User: What chemical problem does this bacterial nucleotidyltransferase domain-containing protein pose for a nanobody?

Target: MAEKRTSIKKIAQTYVAALKKSHIHVLKAYLFGSYAQHRFSENSDIDIAIVSNDFSGNRFSDRRLIVPLRRSIDKRIDPLPYRPEDFNESDPLVSAILKTGIQIDQ

Starting nanobody: EVKLVESGGGLVQPGGSLRLSCAASGSTGIINLMGWYRQTPGKQRDLVADILSVGLTFYGDSVKGRFTISRDNTKNTVYLQMNSLKPEDTAVYYCYGVKKGVGEYWGQGTQVTVSS

Computed backbone of the complex, before any changes:
């Protein structure tokens, strides 16, 4: 493996800090997917769920606000934006994130 | 309501330059992301370039090194300097904006034609 899970968590923390500097008020953030489950390869995406009232709920435009910020940090970052009301266990992906994801300190 | 108004399109010879402008009106605050997409007939709109209010830029691979995006936050205006133009740059160019918490906006488009 090219990197440890602790290094990936620090990358995610740096990304959340960059979001805040770009005026996105992050309520919660979770690392999920292969890195959260210790099943990653060198080319795995770094999946990060971002919960904020600053998202409109349109996934395309919400991603445009936040995806460019990965460029100076790590291009593997794949952010998934959520409004707070959409980040609940009725969504199967959110349920999986809450069960197996790693909450990122802010 | 936010409206995006493009200007600066036109006809230019290969190797020439154009500068596109897009002003946002009707916004009570900054437009967090502004940029440009382009579309040729029968194809999907492709991202050309965009820029966040904090100054971070992104360019599509086909325009890197030739196009420069910039913005004036006090005017909610985005600019695209297009140099070394090629026939394949011929398209309708759409201004695109995203205001956080609200959503996205599209301009009506401006034609850029690169032909001898």

Reply: The site mixes greasy helical patches with charged side chains and exposed backbone, so a binder must cover hydrophobic surface without stranding polar groups. All structures and binding effects here come from computation, not measurement. Numbering is sequential along each chain, not by an antibody scheme.

User: Binder Asn32 grazes target Leu65, Thr57's backbone hydrogen-bonds to target Arg71, and Lys100 bonds to target Asp54 and the His23 backbone. Could Asn32Arg, Thr57Val and Lys100Ser weaken the interaction?

Reply: Yes, they likely weaken it greatly. No reliable binding arrangement emerges. Serine cannot replace lysine's salt bridge, a plausible cost, though the edits are not separated.

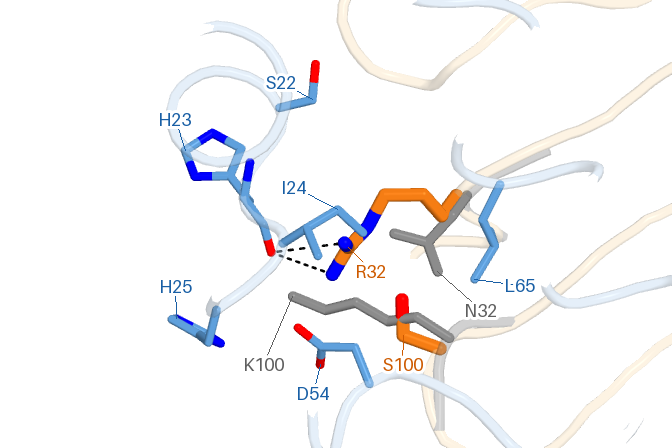
Lys100Ser and Asn32Arg near target His23, Asp54 and Leu65, with old side chains gray, new ones orange and target residues blue. Dashes in these pictures mark polar contacts in a single prediction; only those that persist from model to model count as bonds in the text.

User: Binder Gly101 pairs backbone to backbone with target Asp54. Is Gly101Arg, with Asn32Tyr beside target Leu65, neutral for binding?

Reply: No, it is predicted to be detrimental. Arg101 adds a salt bridge to Asp54, and Tyr32 bonds to the target's Ser22 backbone. But binder Leu56 and Thr57 lose their hold on target Pro68, Leu69 and Arg71, which may outweigh those gains.

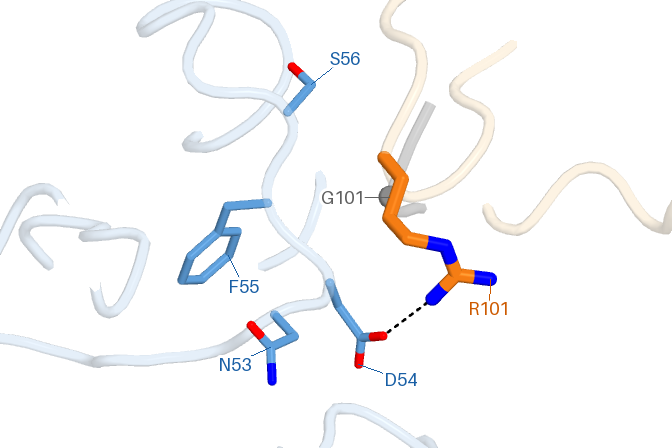
Gly101Arg beside target Asn53 and Asp54.

User: Binder Leu56 rests on target Pro68 and Leu69, while Gly103 skims target Ser56 and Ser61. Does the Leu56Met, Gly103Thr variant outperform the working design?

Reply: No, it is predicted to underperform badly, and its placement is uncertain. Methionine may fit less snugly, or threonine may restrict a loop that needs glycine's flexibility.

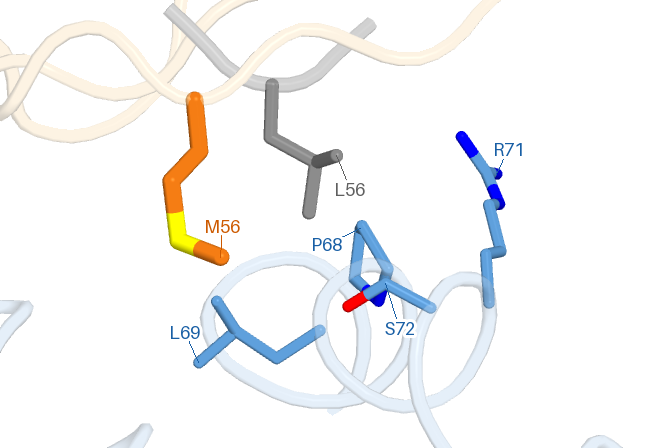
Leu56Met near target Pro68 and Leu69.

User: Binder Asp50 forms a salt bridge with target Arg64, and Leu52 lies against target Leu65 and Leu69. How do Asp50Asn, Leu52Ile and Leu56Val change predicted affinity?

Reply: It falls sharply, with no convincing complex. Removing the charge while reshaping the hydrophobic side chains may disturb too much of CDR2 at once.

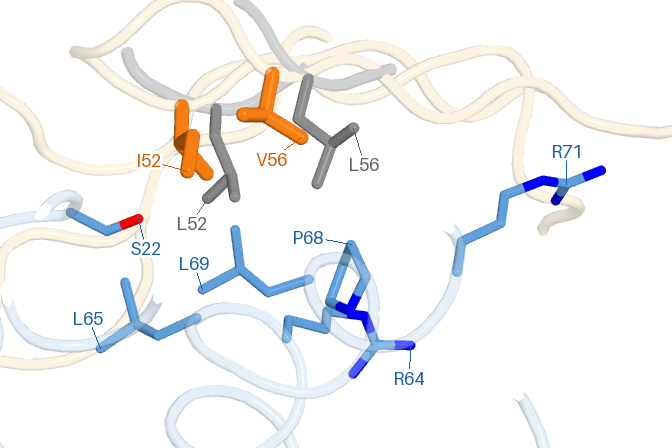
Leu52Ile and Leu56Val near target Leu65, Pro68 and Leu69.

User: Binder Tyr96 leans on target Phe60. Could Tyr96Gln weaken the interaction?

Reply: Yes, it likely weakens it severely, leaving no dependable docking position. In this design, the aromatic contact with Phe60 appears hard to give up.

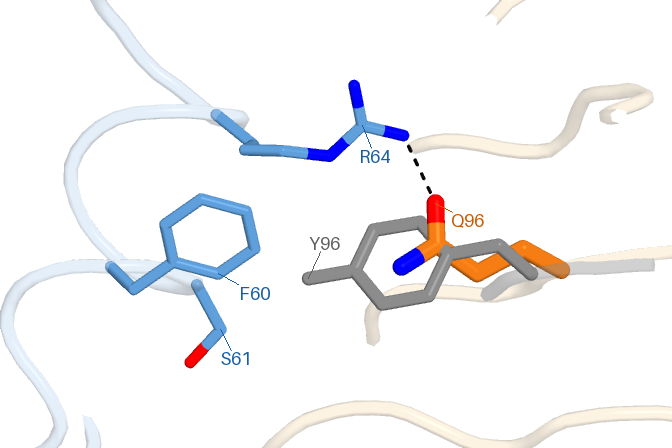
Tyr96Gln near target Phe60 and Arg64.

User: Binder Leu52 covers target Leu65 and Leu69, Phe58 brushes target Arg64 and Arg71, and Gly101 meets target Asp54. Are Leu52Tyr, Phe58Trp and Gly101Arg together neutral?

Reply: No, they are predicted to be beneficial, and this becomes the working design. Tyr52 bonds to the Leu65 backbone and covers target Pro68 and Leu69. Trp58 lies against Arg71, while Arg101 adds a salt bridge to Asp54 and a bond to the target's Asn53 backbone.

Binder Asp50 also switches from Arg64 to Arg71, and binder Tyr37 leaves target Phe60 to bond with Arg64. The gain belongs to the set, especially as Gly101Arg also appears in an earlier losing variant.

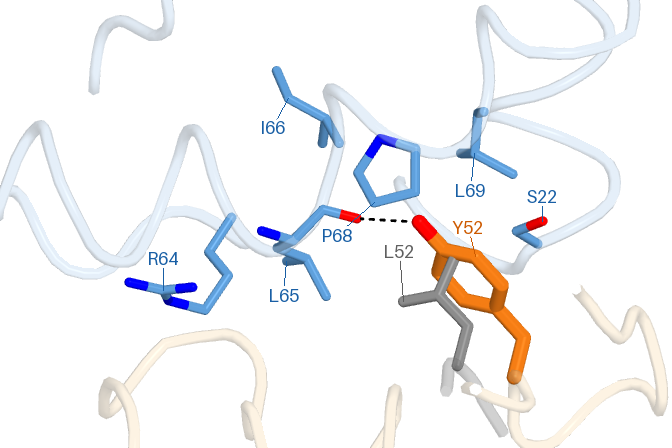
Leu52Tyr beside target Leu65, Pro68 and Leu69.

User: Binder Glu104 touches target Ser61 and pairs with target Arg64. Does combining Glu104Leu with Tyr52Asp, at the Pro68 and Leu69 patch, outperform the working design?

Reply: No, predicted binding is far poorer, with no credible arrangement. Aspartate puts charge against a greasy patch and leucine removes a salt bridge; either could be costly.

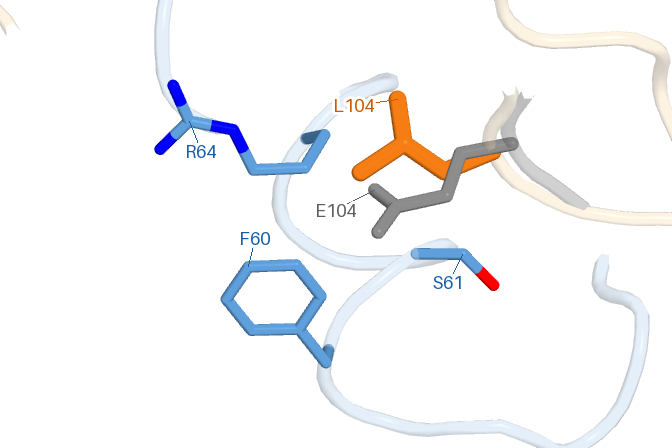
Glu104Leu near target Ser61 and Arg64.

User: Binder Thr57 now has no lasting contact, while Arg101 holds target Asn53 and Asp54. What do Tyr52Asp, Thr57Pro and Arg101Gly do to predicted affinity?

Reply: It drops steeply, again without a trustworthy complex. The recurrence of Tyr52Asp casts suspicion on it, but proline's rigidity and the lost arginine could contribute.

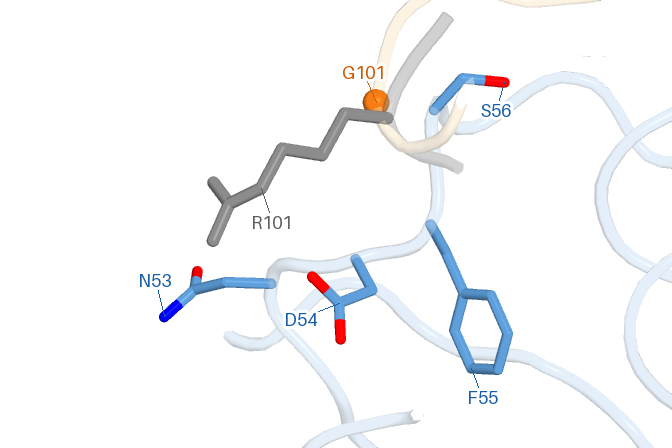
Arg101Gly beside target Asn53 and Asp54.

User: Binder Leu33 lightly touches target Arg64, Leu65 and Pro68, and Val102 grazes target Ser56. Could Leu33Trp and Val102Leu weaken the interaction?

Reply: Yes, they likely weaken it considerably. Trp33 takes over the Leu65 backbone bond and the packing on Pro68 and Leu69, while binder Tyr52 shifts to target Ser22. Leu102 finds no stable partner. The bulky indole seems to compete for a patch already filled.

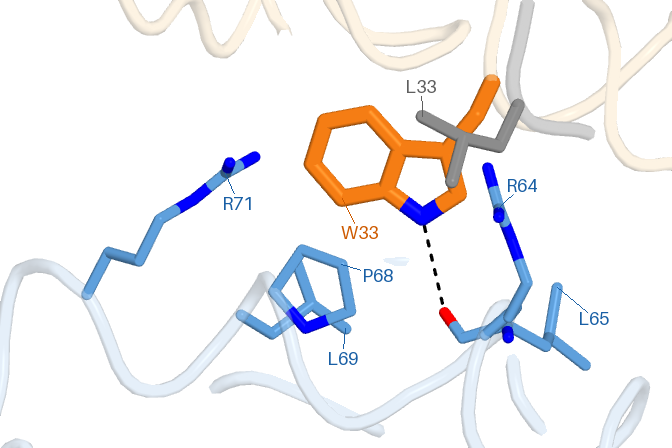
Leu33Trp among target Leu65, Pro68 and Leu69.

User: Binder Asp50 pairs with target Arg71. Is Asp50Ile neutral?

Reply: No, it is detrimental in the predictions. Ile50 reaches target Pro68, but the salt bridge disappears, and binder Tyr37 and Val98 lose contact with target Arg64. Hydrophobic packing apparently cannot replace a negative charge between these arginines.

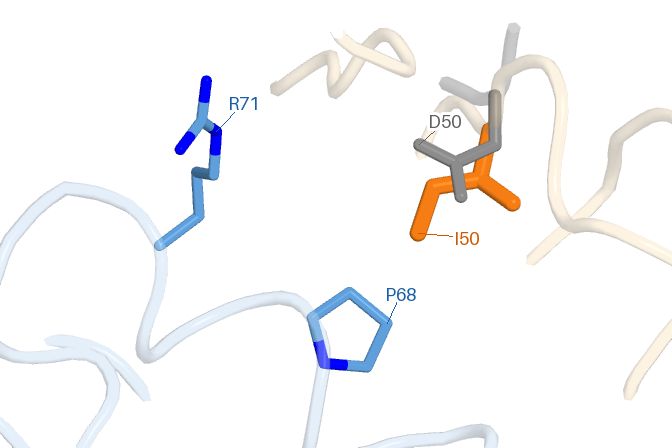
Asp50Ile near target Pro68 and Arg71.

User: Binder Val54 sits against target Ser22 and His23. Does Val54Thr outperform the working design?

Reply: Yes, it is predicted to do better and is carried forward. Thr54 only skims target Lys21, Ser22 and His23, so contacts do not explain the gain. A hydroxyl may suit this polar edge better than a methyl group.

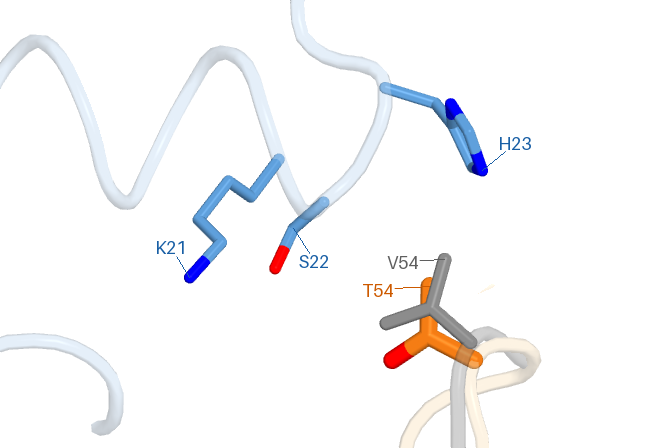
Val54Thr beside target Lys21, Ser22 and His23.

User: Binder Asn32 still grazes target Leu65, and Tyr96 now rests on target Arg64. Describe predicted affinity with Asn32Tyr and Tyr96Phe.

Reply: It falls a long way. Tyr32 bonds to the target's Ser22 backbone and contacts Ile24 and Leu65, but Phe96 loses steady contact. Position 96 may need a polar tip here, although Asn32Tyr is also suspect, since both variants containing it lose ground.

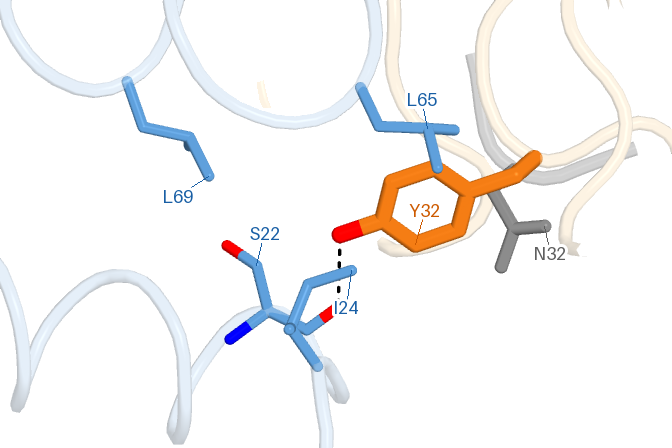
Asn32Tyr near target Ser22, Ile24 and Leu65.

User: Binder Trp58 lies along target Arg71. Could Trp58Asp weaken the interaction?

Reply: Yes, it likely weakens it greatly. Asp58 touches target Pro68 and forms a salt bridge with Arg71, but binder Asp50 loses its own. The edit seems merely to relocate a charge pair while sacrificing a broad aromatic face.

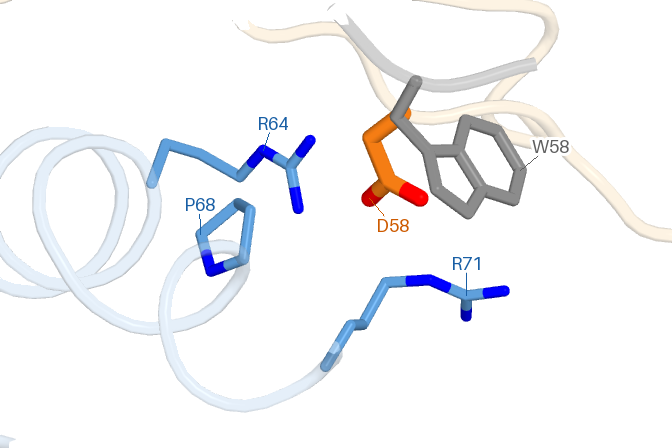
Trp58Asp near target Pro68 and Arg71.

User: Is Trp58Phe, which keeps a ring beside Arg71, neutral?

Reply: No, it is predicted to be detrimental, though less so than aspartate. Phe58 touches target Pro68, Leu69 and Arg71, so the contacts alone do not explain the decline. Tryptophan's larger, electron-rich ring may be the better partner for arginine.

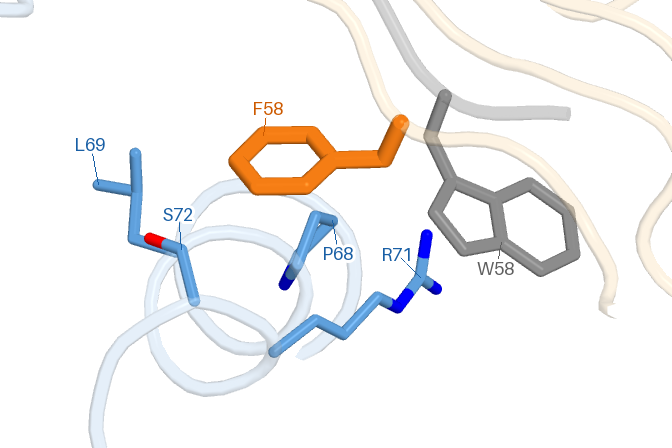
Trp58Phe beside target Pro68, Leu69 and Arg71.

User: Binder Thr57 remains without a steady partner, and Tyr96 contacts target Arg64. Does the Thr57Asn, Tyr96Gln variant outperform the working design?

Reply: Yes, it is expected to, and both edits are kept. Asn57 makes no lasting contact, while Gln96 hydrogen-bonds to Arg64. Binder Leu33 and Leu47 close around that arginine, and Asp50 regains its salt bridge there as Glu104 loses its own.

Tyr96Gln fares badly in the starting design, where the tyrosine meets target Phe60, so its value probably depends on its surroundings. A contribution from Asn57 cannot be excluded.

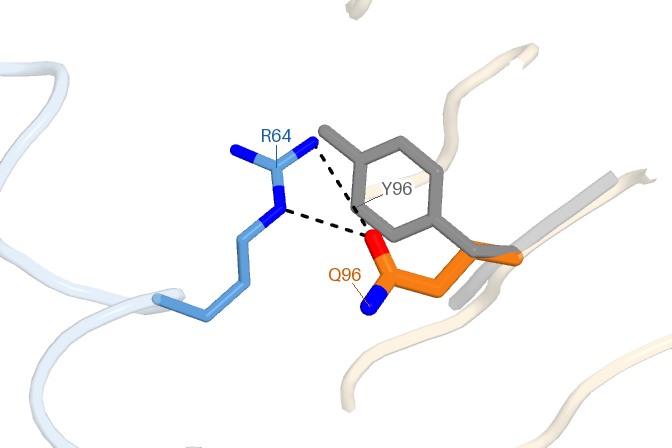
Tyr96Gln beside target Arg64.

User: Binder Tyr52 holds target Leu65, Pro68 and Leu69, Thr54 skims target Ser22, and Gly103 brushes target Ser56 and Ser61. How do Tyr52Leu, Thr54Ile and Gly103Arg change predicted affinity?

Reply: It falls heavily. Leu52 retains Leu69 but loses Pro68 and the backbone bond, Ile54 makes only glancing contact, and Arg103 reaches target Asn58. Losing the hydroxyls at binder positions 52 and 54 plausibly hurts, though no edit is isolated.

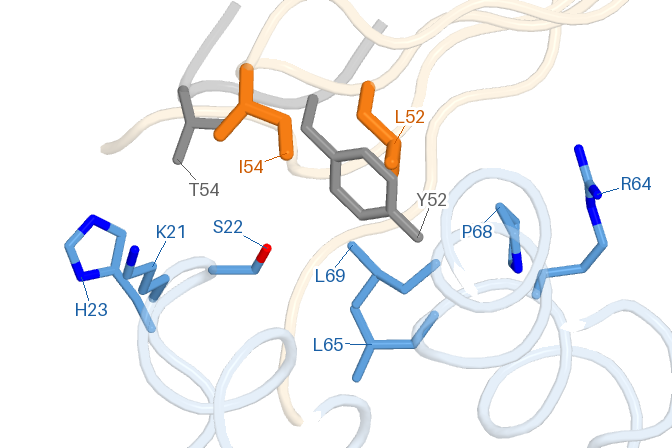
Tyr52Leu and Thr54Ile near target Ser22, Leu65, Pro68 and Leu69.

User: Which design is best overall?

Reply: The one carrying Leu52Tyr, Val54Thr, Thr57Asn, Phe58Trp, Tyr96Gln and Gly101Arg. It is predicted to bind far better than the start, with a confidently modelled interface.

Final nanobody: EVKLVESGGGLVQPGGSLRLSCAASGSTGIINLMGWYRQTPGKQRDLVADIYSTGLNWYGDSVKGRFTISRDNTKNTVYLQMNSLKPEDTAVYYCQGVKKRVGEYWGQGTQVTVSS

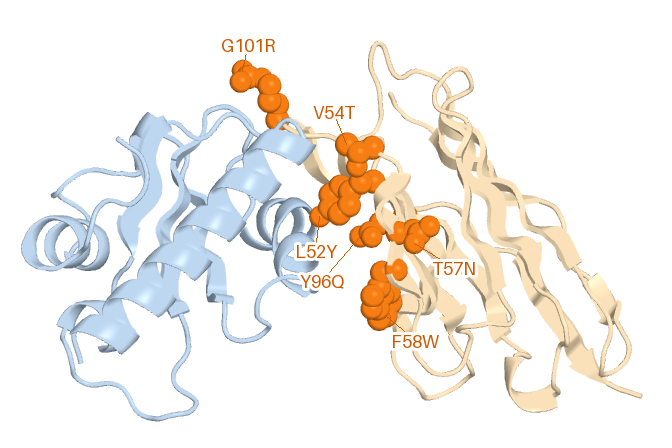
The whole final complex, target pale blue and binder pale orange, with side chains that differ from the start as orange spheres.

User: What does this target want from a binder?

Reply: The predictions favor acidic Asp50 between target Arg64 and Arg71, with Trp58's broad ring against Arg71. Around Arg64, they favor hydrogen bonds from binder Tyr37 and, in this setting, Gln96, supported by aliphatic Leu33, Leu47 and Val98. Binder Tyr52 covers target Pro68 and Leu69 while bonding to the Leu65 backbone. Basic Lys100 and Arg101 engage the target's Asp54 and nearby backbone, and small, polar Thr54 suits the edge by target Ser22.

They disfavor a hydrophobe at binder position 50 and anything smaller than tryptophan among the residues tried at 58. Less certainly, because those edits come in groups, they argue against charge at 52, bulk at 32 or 33, and replacing Gly103. A new contact is a poor bargain here when it displaces an established one.